# An antibody Fv against an Actinomycetes DUF4286 protein

The target is a DUF4286 family protein from an Actinomycetes bacterium, possibly a single domain of it. All structures here are models, and the effects on binding are computed estimates that no experiment has tested.

Target sequence: MDMSTQDPFFVAGFDVTADADTEFNEWYDSVHIPDALGIGGFRSVTRLVRAGEYDNTFGPKYLNLYQVSSQSDFEAGWDTDYRRASSADFNRWGPSLRNGHVGLYVPFER

Starting Fv: VH: EVQLQESGTELVKPGASVKISCKASGYDFKYYKMHWVKQRPEQGLEWIGYILPQNGKTKYNEKFKVKATLTADQSSSTAYMQLNSLTSEDSAVYFCKRRGTGPPGGDYWGQGTTLTVSS VL: DIELTQSPSSLSASLGGKVTITCKASQDVYARLGWYQHKPGKGPRLLIHYASILQPGIPSRFRGSGSGRDYSFSISNLEGGDIATYYCLQRGITWTFGGGTKLEIK

Folding the sequences together gives this model.
């Protein structure tokens, strides 16, 4: 992943229950990511897993960083039936997910 | 614009191996799975498998797990499919395909590579 | 492995008419089912994704529906350009194509 770009990121983070962990991640990688990358504005994804816990560590076990071309492209793609269908398929995993967080992040002006 | 350019038509003998290429352009090759599909008139379309160029991870249709080997070269943005121990059943058109592409979710297919296995 | 049983294997219909093709999955595919048009010498063309979502540029006379294991695809106001073989495809962790339906227009 090239973090040097000024592109926004759509960040999706969550924990997965132990009994669903293997199956969910295989589904996410093989089914959800390819569908998500078909949403307008989405360019790439990097999947991260929390390596350990350090003083006051907080946050989800899995992070998925979706690079998007612009905030306006993201917003146009987000308001589509295609994206809603992809989200509905994801939401079926709800009973197996914990501490879910999503958001669009833009470069911080320094 | 996304384009997938496959290698040309192949005529090969039974028992040989062949390597079909699919050169990608117009997108960041390493982040998208490349799928391969076999087409024959009697069998229709059959999914062979995919490769993720970023890390070389593959998934195969069980029917093709021994027959096909998928590889990718990030530096040339080219995916490859090697077919081993060719028989007349392998005579087909083979497509490469990028899944989940373009707004909204369009498909990108190679032009197809015709493989003829004849004795 | 998920099997798709597509019916019928062939159809003959008149210009301006309507045809319906079905696709039955061996297990729930959660609407992860698309419909493709394939003409000789060209790559397959995606018409419908997620069972019912029409791809951009595809006329609304193409329609998909269904859920669970049972899916339908129809073409209304048939045109000569609709002569093709049509396939359903489930796109889970692995992919499965239906057996195809060859459409003739007389």
């Amino acid at each position: 992943m090239d973090m040097s770009t000024q592109d926004p990121f759509f960040v999706a983070g969550f924990d997965v229950t132990a009994d669903a962990d293997t199956e969910f991640n295989e589904w996410y990688d093989s089914v959800h990511i390819p569908d998500a990358l078909g949403i307008g504005g989405f360019r790439s994804v990097t999947r991260l897993v929390r390596a350990g816990e350090y003083d006051n560590t907080f946050g989800p076990k899995y992070l998925n960083l979706y690079q998007v071309s612009s905030q306006s492209d993201f917003e146009a793609g987000w308001d589509t039936d295609y994206r809603r269908a992809s989200s509905a398929d994801f939401n079926r995993w709800g009973p197996s997910l914990r501490n879910g967080h999503v958001g669009l992040y833009v470069p911080f002006e320094r | 614009e996304v384009q997938l350019q496959e290698s040309g038509t192949e005529l090969v003998k039974p028992g040989a191996s062949v390597k079909i290429s699919c050169k990608a352009s117009g997108y960041d090759f390493k982040y998208y799975k490349m799928h391969w599909v076999k087409q024959r008139p009697e069998q229709g379309l059959e999914w062979i498998g995919y490769i993720l160029p970023q890390n070389g991870k593959t998934k195969y249709n069980e029917k093709f797990k021994v027959k096909a080997t998928l590889t990718a070269d990030q530096s040339s943005s080219t995916a490859y499919m090697q077919l081993n121990s060719l028989t007349s059943e392998d005579s087909a058109v083979y497509f490469c395909k990028r899944r989940g592409t373009g707004p909204p979710g369009g498909d990108y297919w190679g032009q197809g590579t015709t493989l003829t296995v004849s004795s | 492995d998920i099997e798709l049983t597509q019916s019928p294997s062939s159809l003959s219909a008149s210009l301006g008419g309507k045809v319906t093709i079905t696709c039955k999955a061996s297990q729930d595919v959660y609407a992860r089912l698309g419909w493709y048009q394939h003409k000789p010498g060209k790559g397959p063309r995606l018409l419908i994704h997620y069972a019912s979502i029409l791809q951009p540029g595809i006329p609304s006379r193409f329609r998909g529906s269904g859920s669970g294991r049972d899916y339908s695809f129809s073409i209304s106001n048939l045109e000569g350009g609709d002569i093709a073989t049509y396939y359903c495809l489930q796109r889970g962790i692995t992919w499965t194509f239906g057996g195809g339906t060859k459409l003739e227009i007389k």

HC and LC denote the heavy and light chains. Numbering runs sequentially along each chain and follows no antibody scheme.

The Fv sits on a largely helical, acidic face of the target. HC K59, HC R99 and LC R32 form salt bridges with target E26, D35 and D89, respectively. LC Y50 hydrogen-bonds to target D35 and lies against Y82, A85 and S86, with LC H49 and LC I53 nearby on target Y82 and D81. LC I93 rests on target E26, W27 and S30, LC Y30 on target R92, and HC Y32 on target L37.

## CDR-H3 and CDR-L1

Judged against the starting design, HC G102->A confers no predicted change in binding. Glycine only grazes target G38, and the added methyl group reaches nothing new. The starting design remains the running best.

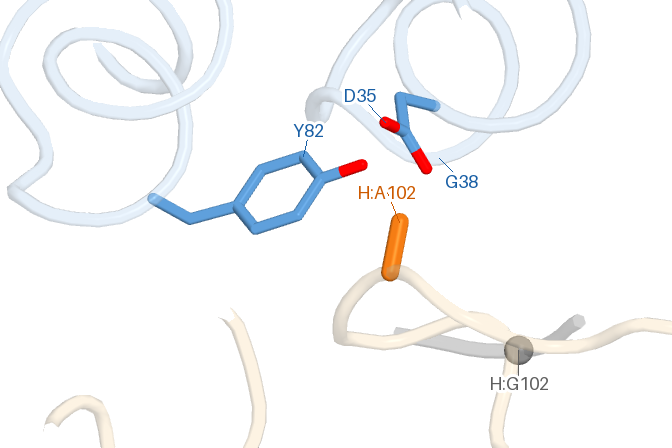
HC G102->A near target D35, G38 and Y82, with the old binder overlaid on the new pose, the old side chain gray, the new one orange and target residues blue. Only one of the repeated predictions is pictured each time, with dashes for its possible hydrogen bonds; some don't hold up in repeat predictions, and the text doesn't count them.

With LC R32->N, the running best is expected to be matched as a binder. Arginine forms a salt bridge with target D89 but also sits near the positive charge of target R92. Asparagine hydrogen-bonds to D89 without that repulsion, so the loss and the relief may cancel. The arginine stays.

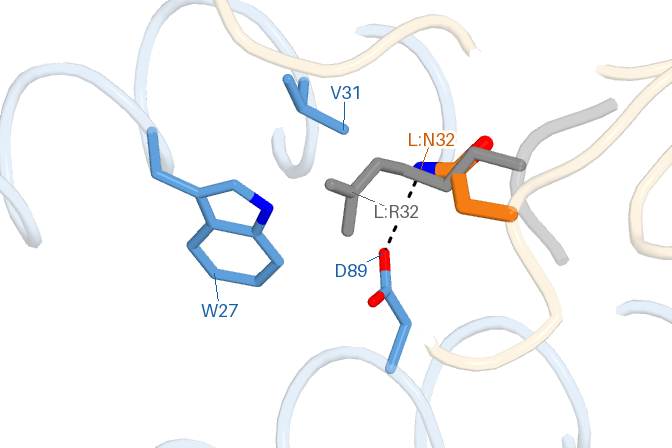
LC R32->N with target W27, V31 and D89.

For HC G102->K, the predicted outcome is a gain of affinity. Where glycine hardly meets target G38, lysine hydrogen-bonds to the backbone of target L37 and F42. Its long chain and terminal amine can reach carbonyl oxygens at the end of the helix and in the following loop, which probably explains why it helps where alanine does not. This variant becomes the running best.

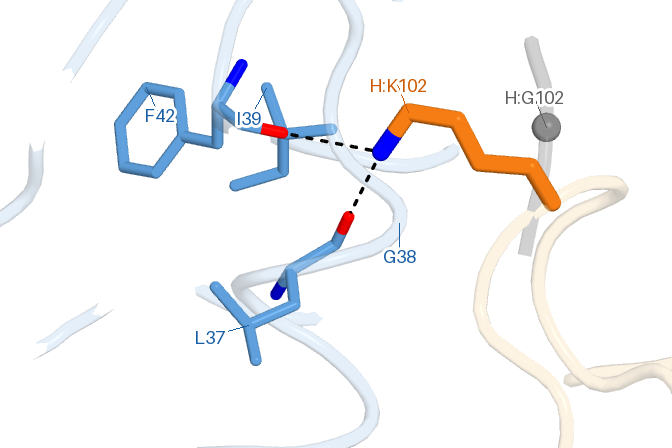
HC G102->K with target L37, G38, I39 and F42.

## CDR-H2 and CDR-L3

HC Y50->W, placed in the running best, seems inconsequential for predicted binding. Tyrosine brushes target E26 and S30, and tryptophan brushes only S30. The larger ring finds no extra surface to cover, and tyrosine is kept.

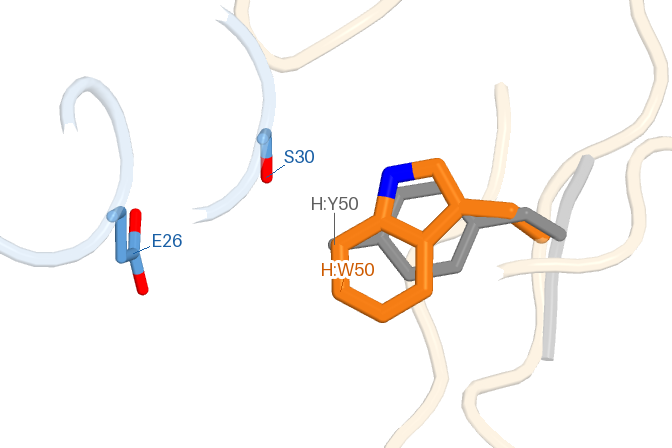
HC Y50->W with target E26 and S30.

Modeled binding strength for the LC R91->Y variant is lower than for the running best. Arginine has only marginal contact with target V31, and tyrosine has marginal contact with V31 and D35. Elsewhere, HC K33 gains a hydrogen bond to the target D29 backbone and LC I93 gains contact with target S30. These contacts do not explain the decline, and the mutation is dropped.

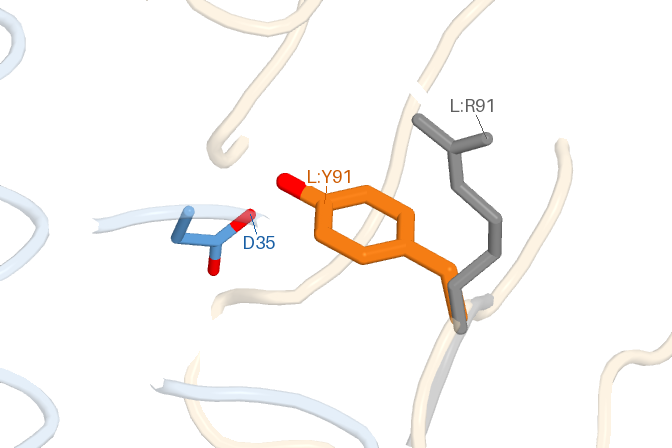
LC R91->Y with target D35.

## Around target R92, E26 and V31

After LC Y30->W, the binder is predicted to bind as before. Both rings lie against target R92, as aromatic faces often do with arginine. The extra size brings no evident benefit, so tyrosine stays.

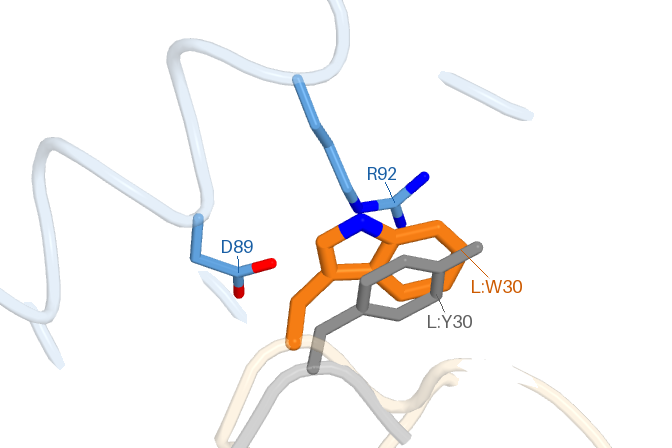
LC Y30->W with target D89 and R92.

Compared with the running best, LC Y30->D confers diminished binding in the model. Aspartate keeps the contact with target R92 and adds a salt bridge to it, but the heavy chain's contacts change too. HC Y31 picks up target M1 and S44, and HC Y32 picks up L37. Meanwhile, the HC K33 hydrogen bond to target S30, the HC K59 salt bridge to E26 and the HC R99 contact with P34 disappear. The new charge pair apparently cannot make up for these losses and the missing ring, and it is not kept.

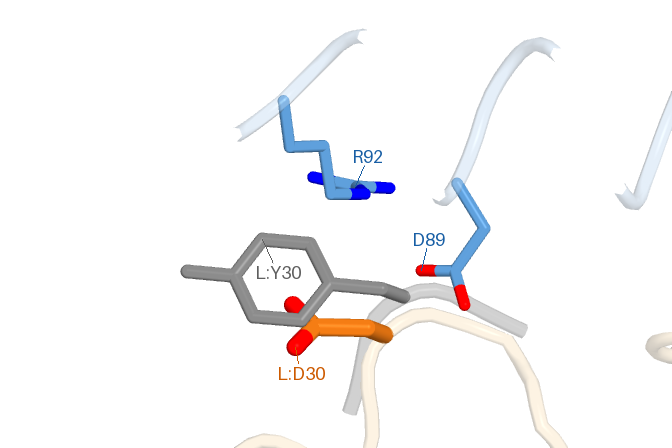
LC Y30->D with target D89 and R92.

If HC K59->Y goes ahead, the running best is expected to remain the better binder. Lysine forms a salt bridge with target E26, whereas neutral tyrosine scarcely reaches it. Losing that charge pair is the likely cost, and lysine is retained.

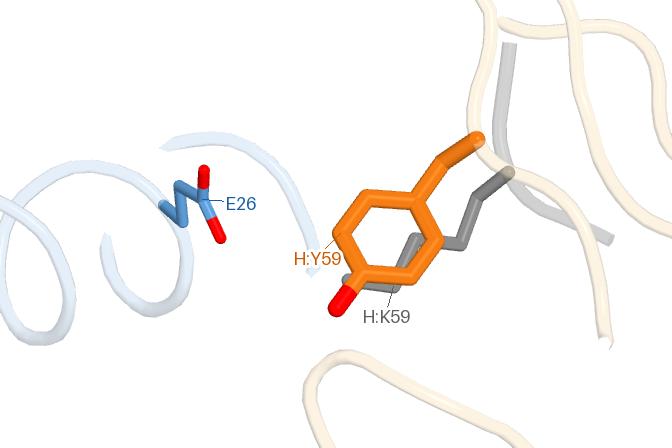
HC K59->Y with target E26.

For LC G92->P, the predicted outcome is a large loss of affinity. Glycine makes only faint contact with target V31, yet with proline the complex cannot be modeled reliably. Proline restricts the backbone and removes an amide hydrogen, so it may distort CDR-L3 right beside LC I93. Glycine stays.

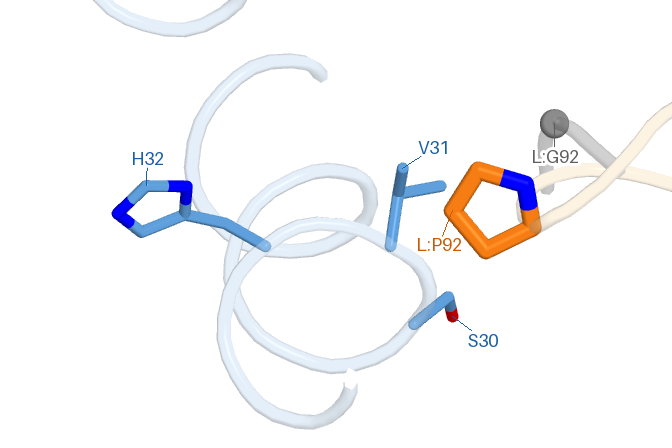
LC G92->P overlaid on the earlier design's pose, with target S30, V31 and H32.

In the model, LC Y30->Q seems unfavorable to binding. Glutamine still lies against target R92, but the pose shifts. HC Y31 and HC K33 gain hydrogen bonds to the backbone of target M1 and D29, while LC R32 meets target W27 and is no longer close to R92. The mutation is dropped. With tryptophan tolerated and both aspartate and glutamine weaker, an aromatic ring appears to be what matters here.

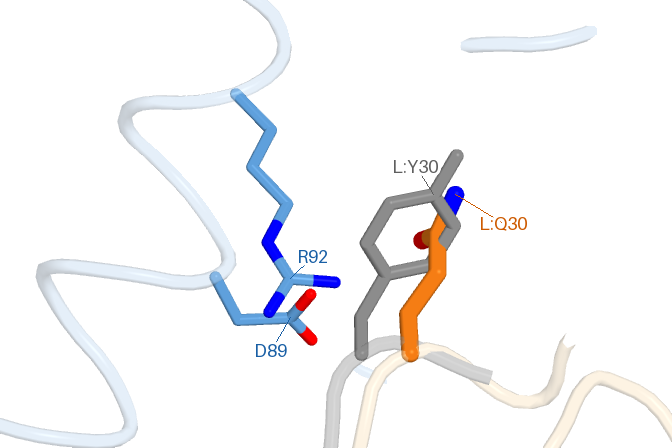
LC Y30->Q with target D89 and R92.

## The light chain around target D35 and D89

Predicted binding strength for the LC Y50->H variant falls below that of the running best. Histidine preserves the hydrogen bond to target D35 and the contact with A85, but loses tyrosine's packing against D35, Y82 and S86. The hydrogen bond alone seems insufficient without the larger ring spanning both helices, so tyrosine remains.

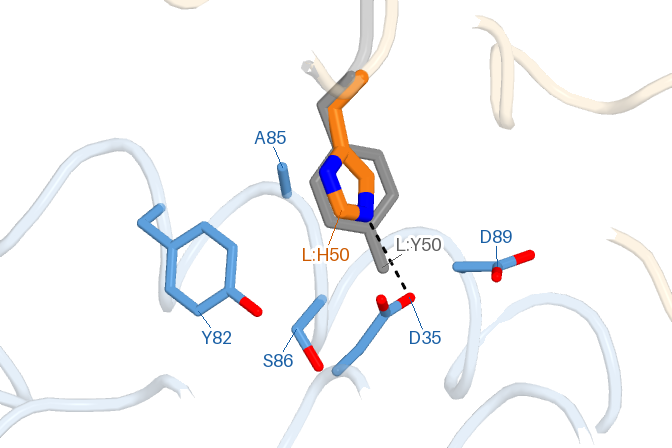
LC Y50->H with target D35, Y82, A85, S86 and D89.

After LC R32->F, the binder is expected to bind far more loosely. Arginine pairs with target D89, while the phenylalanine variant yields no dependable pose. Since asparagine is tolerated, a positive charge seems optional, but a rigid nonpolar ring may crowd the site or leave D89 without a polar partner. Arginine is kept.

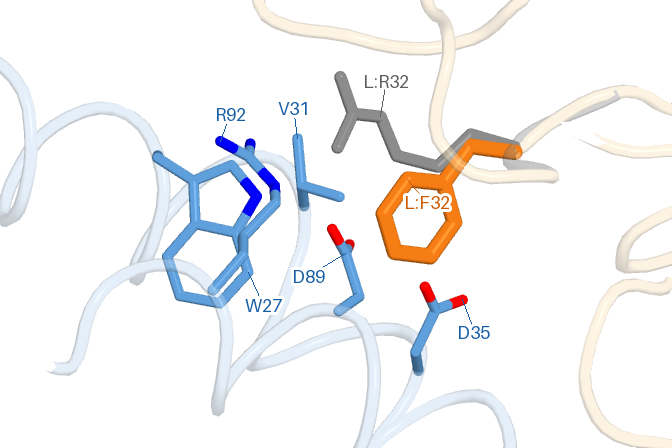
LC R32->F overlaid on the earlier design's pose, with target W27, V31, D35, D89 and R92.

## CDR-H1

Judged against the running best, HC K33->Y confers improved predicted binding. Lysine touches and hydrogen-bonds to target S30. Tyrosine gives up that bond but lies across both D29 and S30, and this broader cover of the helix plausibly accounts for the gain. The variant, which also carries HC K102, becomes the running best.

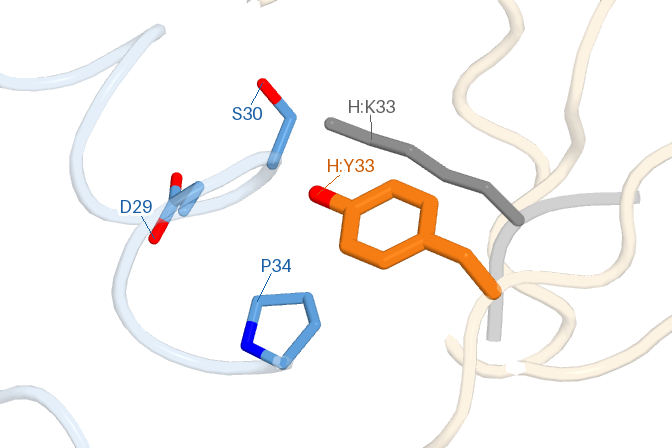
HC K33->Y with target D29, S30 and P34.

With HC Y32->F, the running best is predicted to be matched. Tyrosine by now only skims target L37 and R43, and phenylalanine makes no lasting contact, although neighboring HC Y33 gains a hydrogen bond to target D29. The hydroxyl at position 32 seems to contribute little, and the mutation is not carried forward.

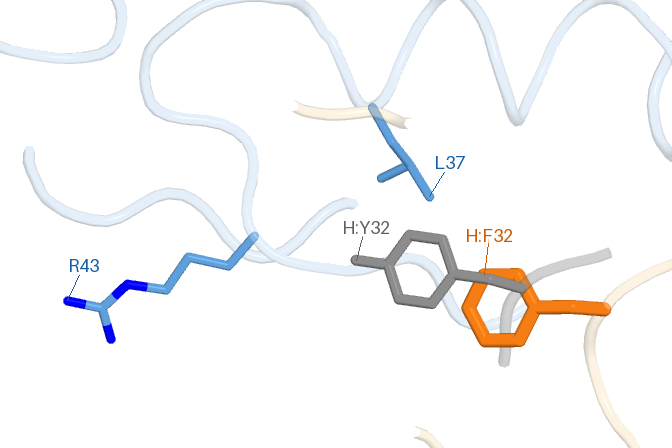
HC Y32->F with target L37 and R43.

## CDR-L1, CDR-L3 and CDR-H3

For LC A31->D, the predicted outcome is no change in affinity. Neither side chain holds a contact with the target, so the added charge presumably has little to act on. Alanine stays.

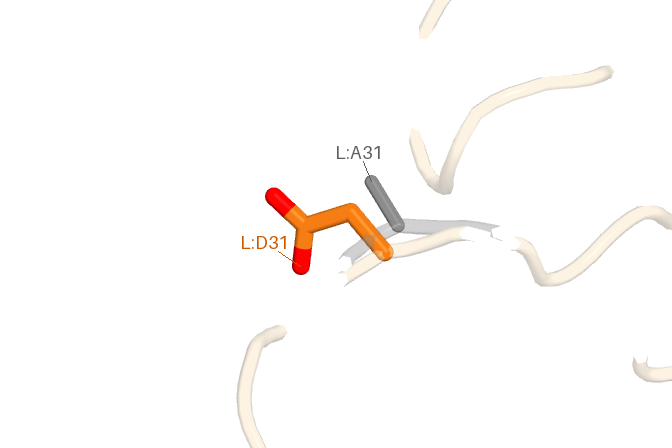
LC A31->D, with no target residue close enough to be drawn.

Placed in the running best, LC R91->N seems favorable to modeled binding. Asparagine, like arginine, only grazes target V31, and the differences appear in CDR-H3. HC R99 gains contact with target V31, and HC T101 gains hydrogen bonds to the backbone of target P34 and D35. In exchange, HC T101 leaves target L37 and HC P104 leaves Y82. A smaller residue may give CDR-H3 room to settle, which would also fit the earlier loss with bulky tyrosine. This variant becomes the running best.

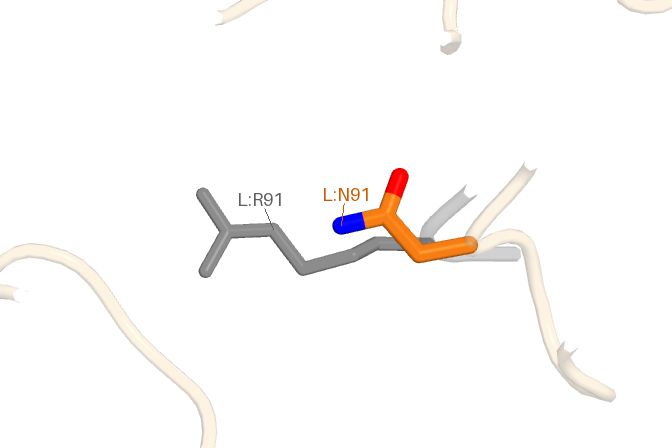
LC R91->N, with no target residue near enough to show.

Binding for the HC P104->D variant is predicted to be weaker than for the running best. Proline rests on target G38, whereas aspartate has no stable contact. HC P103 takes up target G38 and I39, and HC Y32 meets L37, but HC T101 loses its hydrogen bonds to target P34, D35 and Y82. Proline probably holds the loop in the shape those bonds require, and it is retained.

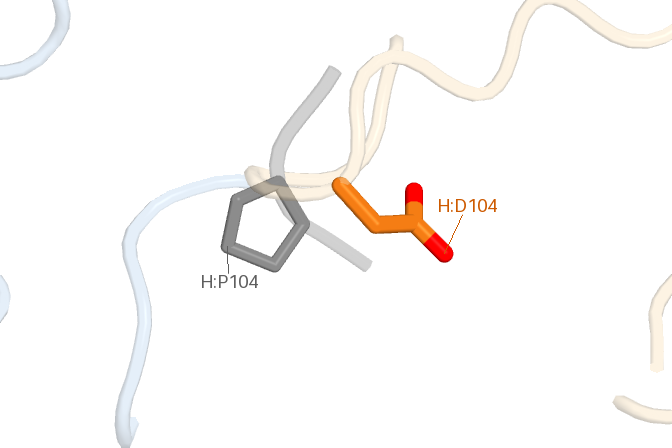
HC P104->D with the old binder overlaid on the new pose and no target residue close enough to be drawn.

## What the target wants

The best design overall carries HC G102->K, HC K33->Y and LC R91->N. It is predicted to bind far better than the starting design, and its interface is modeled with confidence.

Final Fv: VH: EVQLQESGTELVKPGASVKISCKASGYDFKYYYMHWVKQRPEQGLEWIGYILPQNGKTKYNEKFKVKATLTADQSSSTAYMQLNSLTSEDSAVYFCKRRGTKPPGGDYWGQGTTLTVSS VL: DIELTQSPSSLSASLGGKVTITCKASQDVYARLGWYQHKPGKGPRLLIHYASILQPGIPSRFRGSGSGRDYSFSISNLEGGDIATYYCLQNGITWTFGGGTKLEIK

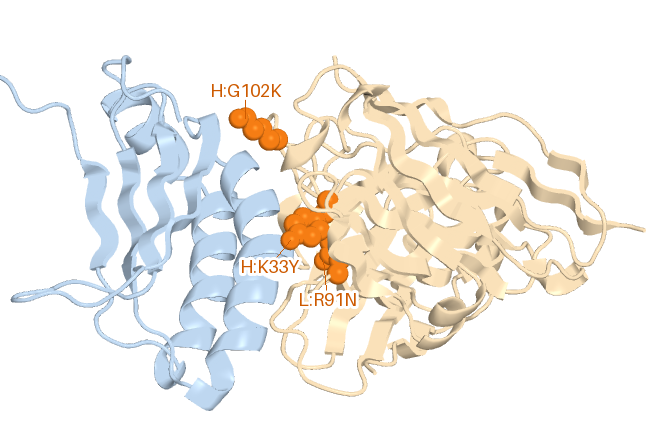
The whole final complex, with the target pale blue, the binder pale orange and the side chains that differ from the start as orange spheres.

The predictions favor aromatic rings on the target's helices: tyrosine at LC 50 across target D35, Y82, A85 and S86, tyrosine at HC 33 over D29 and S30, and tyrosine or tryptophan at LC 30 against R92. The acidic residues are best met by polar partners. These are lysine at HC 59 for target E26, and arginine or asparagine at LC 32 for D89. In the final model, LC R32 also pairs with target D35.

In CDR-H3, the models favor a long hydrogen-bond donor at HC 102, where lysine ends up against target L37 and R43 and bonds to the R43 backbone. Proline at HC 104 and a small polar residue at LC 91 appear to support the hydrogen bonds made by HC T101.

The largest predicted penalties come from proline at LC 92 and phenylalanine at LC 32. The models also disfavor tyrosine at LC 91 or HC 59, histidine at LC 50, aspartate at HC 104, and trading the ring at LC 30 for a polar side chain, even one that makes a salt bridge.